Nanobody mutations at the active face of a HypC-family hydrogenase chaperone

A phenylalanine on a strand of the target gives this site its character: it is a broad aromatic surface with few polar groups of its own. The target is a HypC/HybG/HupF family hydrogenase formation chaperone from Pseudodesulfovibrio, and the binder is a nanobody. Every structure and every outcome here is computed by a prediction model; nothing has been measured in an assay.

Target sequence: MCLAVPAEVLSIDGDIAVCRVAQGRTTVKASLMLLPRMPVPGEFVIIHAGFALRVVDRKAAEETLRVLSESVESPQGASAEG

Starting nanobody sequence: QVQLVESGGGLVQAGGSLRLSCAASGRTFSISGMGWFRQAPGKERESVAAIAFSLGLTHYADSVKGRFTISRDNSKNTVYLQMNSLKPEDTAVYYCAAYVLDPDDPNTLSRYWGQGTQVTVSS

Residue numbers run sequentially along each chain, so they do not follow an antibody numbering scheme. The phenylalanine is target Phe51. Around it lie target Ile16, Lys29 and Leu53 on strands, and the loop residues Met33, Leu34 and Met38. Target Asp15 adds a negative charge at the edge. In the starting model, binder CDR2 covers Phe51 with Ala52, Leu57 and His59, while Leu55 meets Ile16. CDR3 brings Tyr99 and Leu109 to the methionine-rich loop, and Ser32 in CDR1 hydrogen-bonds to Asp15. Each candidate below changes one or two binder residues in the running best.

Candidate 1. L55M/L57F, both in CDR2, leaves predicted binding about level, so the start remains the running best. Leu55 touches target Ile16, and Leu57 touches Gly50 and Phe51. The model does not place the new Met55 and Phe57 reliably. Both replacements are still nonpolar, which may be why little changes.

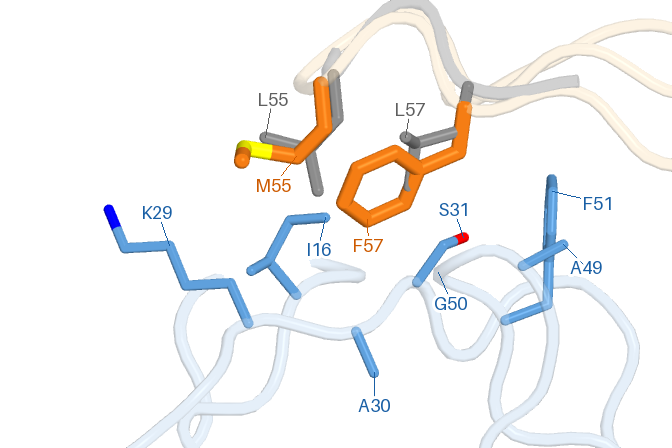
Old side chains in gray and the new Met55 and Phe57 of L55M/L57F in orange, with target residues including Ile16 and Phe51 in blue. Dashes in these pictures mark polar contacts in a single prediction; the text counts only contacts that most of the models share.

Candidate 2. L109R, in CDR3, makes no clear difference to the modelled interaction, and the running best stays. Leu109 rests against target Met33 and Met38. Arg109 keeps Met33, gives up Met38, and hydrogen-bonds to the backbone of Leu32 and Leu35. The polar gain probably offsets the lost nonpolar contact.

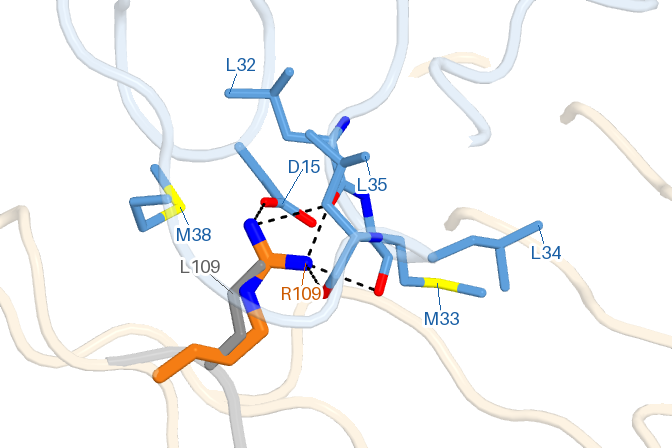
L109R beside target Leu32, Met33, Leu35 and Met38.

Candidate 3. R111K, near the end of CDR3, is predicted to improve binding and is carried forward. Neither Arg111 nor Lys111 holds a steady contact with the target, and both are positively charged. The contacts do not explain the gain.

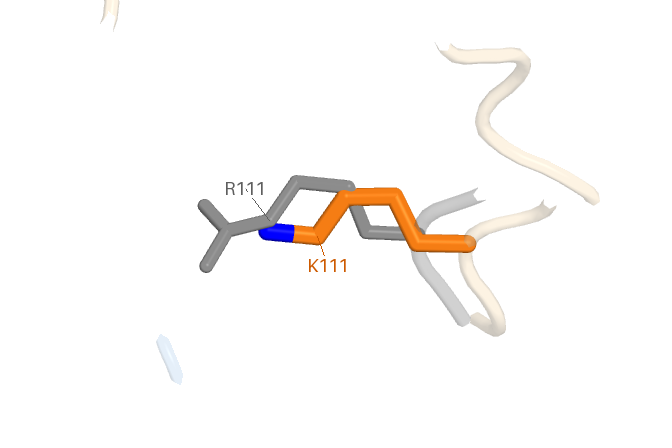
R111K in close-up, with no target residue near enough to be drawn.

Candidate 4. L109I/K111R returns position 111 to arginine and reshapes its CDR3 neighbor; by the model, it is about as likely to bind as the running best, which is kept. Leu109 sits on target Met33, whereas Ile109 reaches Leu32 and Met38. Position 111 makes no steady contact either way, and binder His59 loses target Leu34. One nonpolar contact seems to stand in for another.

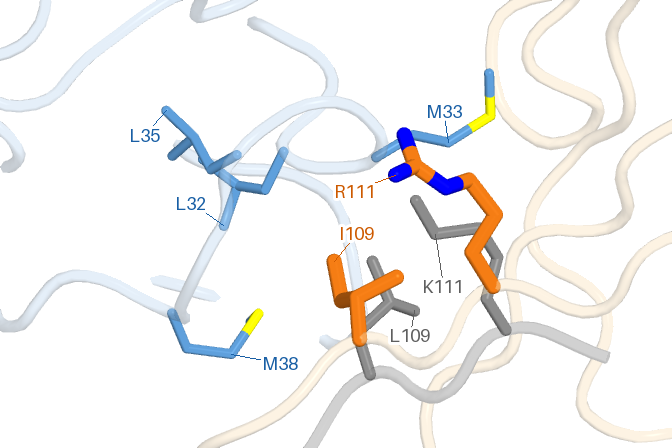
L109I/K111R near target Leu32, Met33, Leu35 and Met38.

Candidate 5. A52S, in CDR2, barely moves the prediction, and the running best is unchanged. Ala52 touches target Met33 and Phe51; Ser52 keeps only Phe51. Elsewhere, binder Leu55 gains Lys29 and His59 gains Leu53, while Tyr99 loses Leu34. Serine is nearly as small as alanine, so a modest effect is plausible.

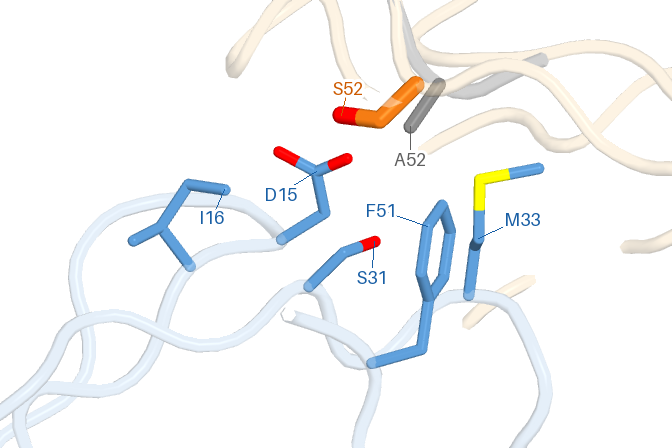
A52S with target residues including Met33 and Phe51.

Candidate 6. N107Y, in CDR3, leaves the modelled interface neither better nor worse overall, so it is not adopted. Asn107 only grazes target Met38, and the much larger Tyr107 does the same. The added aromatic ring apparently finds no new surface to use.

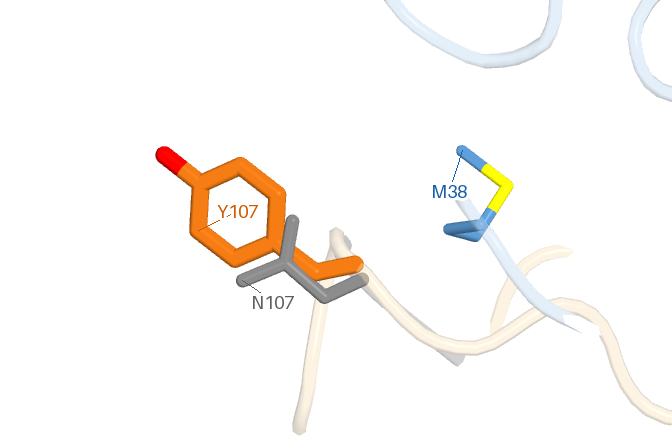
N107Y next to target Met38.

Candidate 7. S32L/S54Y changes CDR1 and CDR2 together, and the modelled interaction gets weaker; the running best stands. Ser32 and Ser54 both hydrogen-bond to target Asp15, and Ser54 also meets Ile16. Leu32 merely skims Ala49, Gly50 and Phe51, while Tyr54 lies on His48 and Ala49. The pose shifts, and binder Leu55 and Tyr99 lose Ile16 and Leu34. Losing both polar links to Asp15 is a likely cost, though the two mutations cannot be separated.

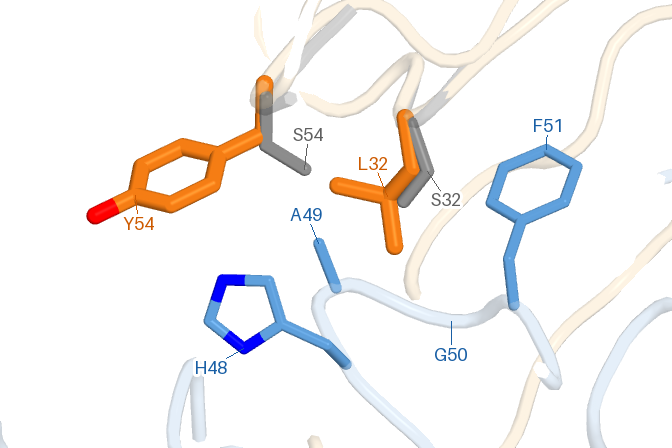
S32L/S54Y near target His48, Ala49, Gly50 and Phe51, with the old binder laid onto the new pose.

Candidate 8. P106A, in CDR3, gives predicted binding much like that of the running best, which is retained. Pro106 makes only slight contact with target Met38, and so does Ala106. Binder Leu55 picks up Lys29, but without a visible benefit. A side chain at the margin probably has little to lose.

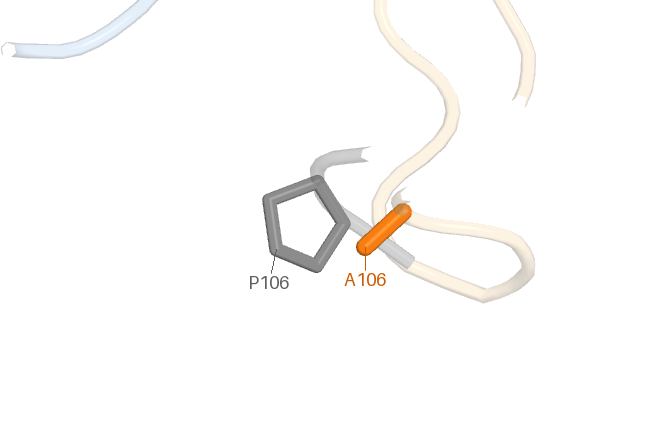
P106A in close-up, the old binder laid onto the new pose, with no target residue near enough to be drawn.

Candidate 9. A52I/P106L, joining CDR2 and CDR3, comes out roughly even by the model and is not carried forward. Ala52 touches target Met33 and Phe51; Ile52 exchanges Met33 for Leu34. Position 106 moves from the fringe of Met38 to the fringe of Val28. The whole pose differs, so this even result says little about either mutation alone.

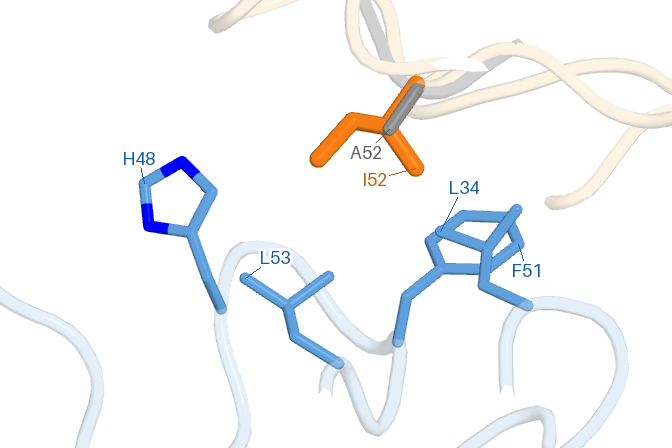
A52I with target Leu34, His48, Phe51 and Leu53, the old binder laid onto the new pose.

Candidate 10. H59F/L109V, in CDR2 and CDR3, is predicted to impair binding, and the running best holds. Phe59 keeps target Leu34 and Phe51 and adds Leu53. Val109, however, loses firm contact with Met33 and only brushes Gly14, Asp15 and Met38. The pose shifts, and Ser32 and Ser54 both let go of Asp15. The shorter valine may fill the loop less well, but the pair leaves the cause open.

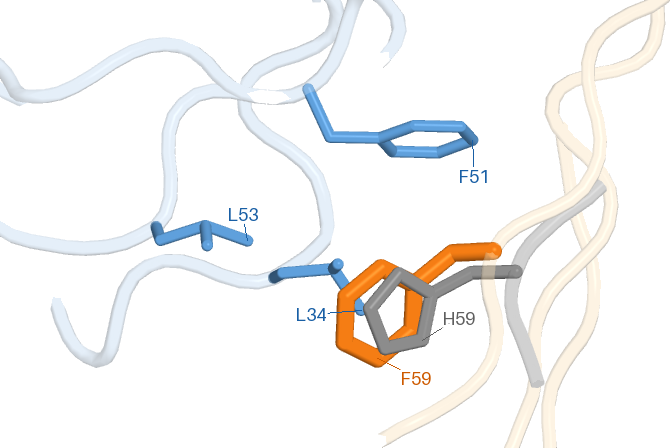
H59F with target Leu34, Phe51 and Leu53.

Candidate 11. Y99F/D104G, both in CDR3, is less likely to bind, by the model, and is dropped. Tyr99 covers target Met33 and Leu34, whereas Asp104 has no steady contact. Neither new residue is placed reliably. Y99F removes only a hydroxyl and D104G removes a charge, so either could matter; the contacts do not say which.

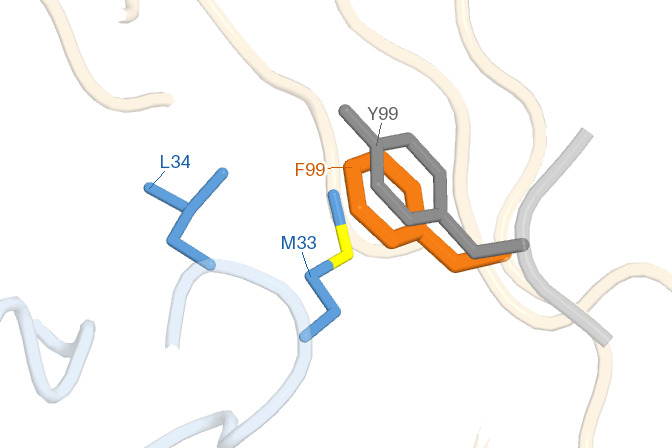
Y99F with target Met33 and Leu34.

Candidate 12. G33A/L101R, in CDR1 and CDR3, strengthens predicted binding and becomes the running best. Gly33 hardly meets target Met33, while Ala33 rests against it. Leu101 touches Gly14, but Arg101 has no steady contact. As the pose shifts, framework Phe37 reaches Met33 and Leu34, and Ser47 reaches Leu34. In exchange, Ser32 and Ser54 lose Asp15, and Ala52 loses Met33. Extra nonpolar contact around Met33 may account for the gain, without isolating either mutation.

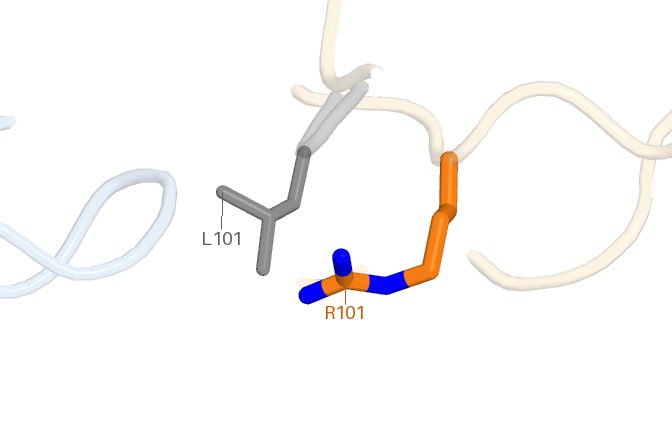
L101R with the old binder laid onto the new pose and no target residue near enough to be drawn.

Candidate 13. M34A/T108S trims one side chain in CDR1 and one in CDR3; the modelled interface improves, and both mutations are kept. Met34 and Ala34 each make only marginal contact with target Met33, and position 108 has no steady contact before or after. Framework Ser47 even loses Leu34. The contacts offer no explanation.

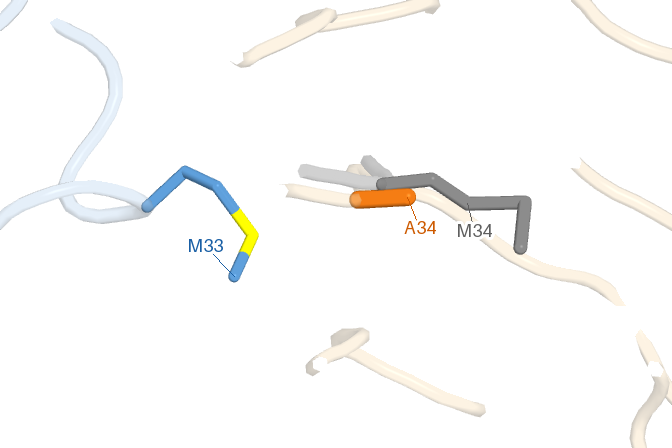
M34A beside target Met33.

Candidate 14. A33E/Y99K puts charges into CDR1 and CDR3, and predicted binding is far weaker; the running best remains. Ala33 rests on target Met33, and Tyr99 now spans Asp15, Met33 and Met38. Neither Glu33 nor Lys99 is placed with confidence. Charged groups probably suit this nonpolar methionine surface poorly, even with Asp15 nearby.

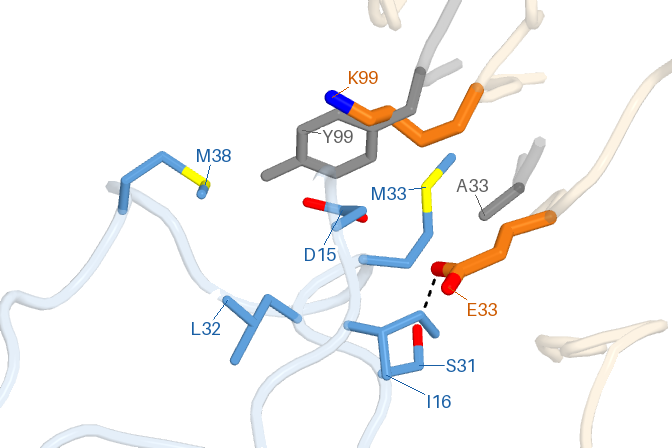
A33E/Y99K with target residues including Asp15, Met33 and Met38.

Candidate 15. L55Y/L57I, in CDR2, sharply weakens the modelled interaction and is set aside. Leu55 now lies across target Ile16, Lys29, Ala30 and Ser31, with Leu57 on Gly50 and Phe51. Neither replacement has a reliable position. Tyrosine may be too bulky for the space leucine fills, although L57I could contribute.

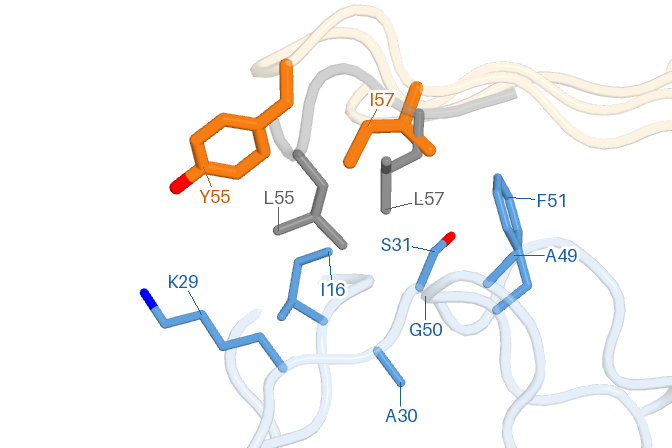
L55Y/L57I laid onto the earlier design's pose, with target residues including Ile16, Lys29 and Phe51.

Candidate 16. A52S/L57A, in CDR2, is more likely to bind, by the model, and is carried forward. Ser52 stays on target Phe51, as Ala52 does. Leu57 covers Gly50 and Phe51, but Ala57 only skims Ala49 and Phe51. Binder Lys111 gains Met33. The smaller residue at 57 may ease the fit, but the contacts do not prove it.

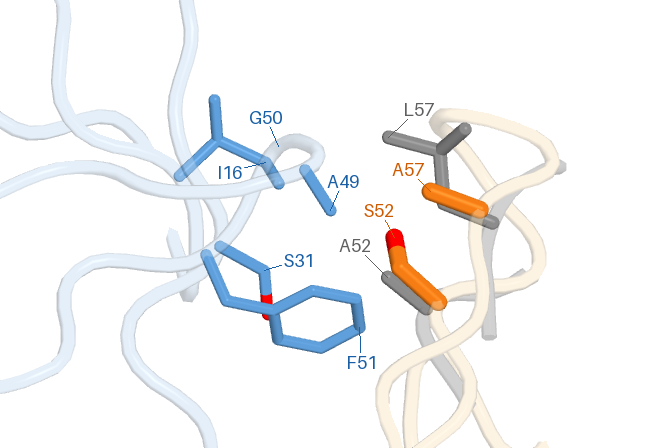
A52S/L57A with target residues including Gly50 and Phe51.

Candidate 17. A50Y/L109I, in CDR2 and CDR3, is predicted to impair binding severely, so the running best is unchanged. Ala50 sits against target Leu34 and Phe51, and Leu109 against Gly14 and Asp15. The model places neither Tyr50 nor Ile109 with confidence. A large ring probably does not fit where alanine sits, though the pairing leaves some doubt.

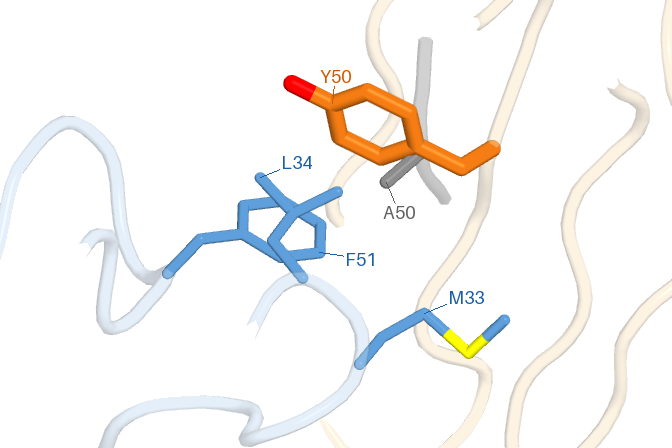
A50Y with target Met33, Leu34 and Phe51.

The overall best is therefore the design from candidate 16. It carries R111K, G33A, L101R, M34A, T108S, A52S and L57A, and its predicted binding is far stronger than the start's. The model is moderately confident in its interface.

Final nanobody sequence: QVQLVESGGGLVQAGGSLRLSCAASGRTFSISAAGWFRQAPGKERESVAAISFSLGATHYADSVKGRFTISRDNSKNTVYLQMNSLKPEDTAVYYCAAYVRDPDDPNSLSKYWGQGTQVTVSS

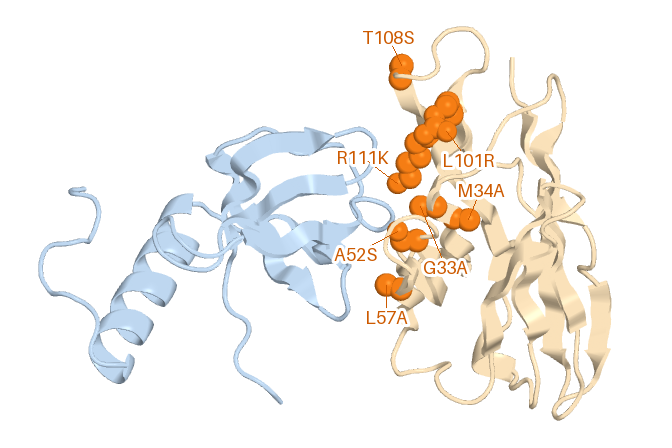
The whole final complex, with the target in pale blue, the binder in pale orange and the side chains that differ from the start as orange spheres.

What this target wants from a binder, as far as the predictions go, is a snug, mostly nonpolar surface. At the center, small residues at positions 50 and 52 sit against target Phe51. Alanine at 50 is favored over tyrosine, tested only in a pair, while position 52 tolerates serine. His59 spans Leu34, Phe51 and Leu53, and phenylalanine there brought no gain in its one paired test. Leu55 covers Ile16 and the strand from Lys29 to Ser31; methionine looks tolerable, but tyrosine is a risk.

Around Met33, the predictions favor alanine at 33 and tyrosine at 99, and they warn against placing charges at both. Lysine at 111 suits the loop's edge: in the final model it hydrogen-bonds to the backbone of Met33 and Leu35. Position 109 accepts several side chains, but no replacement for leucine improved the prediction. Ser32 offers a polar partner for Asp15, and replacing it together with Ser54 was unfavorable. Positions 106 and 107 appear to matter little. At 57, a large side chain is not required. Where mutations arrived in pairs, these preferences remain tentative, and testing each one alone would sharpen them.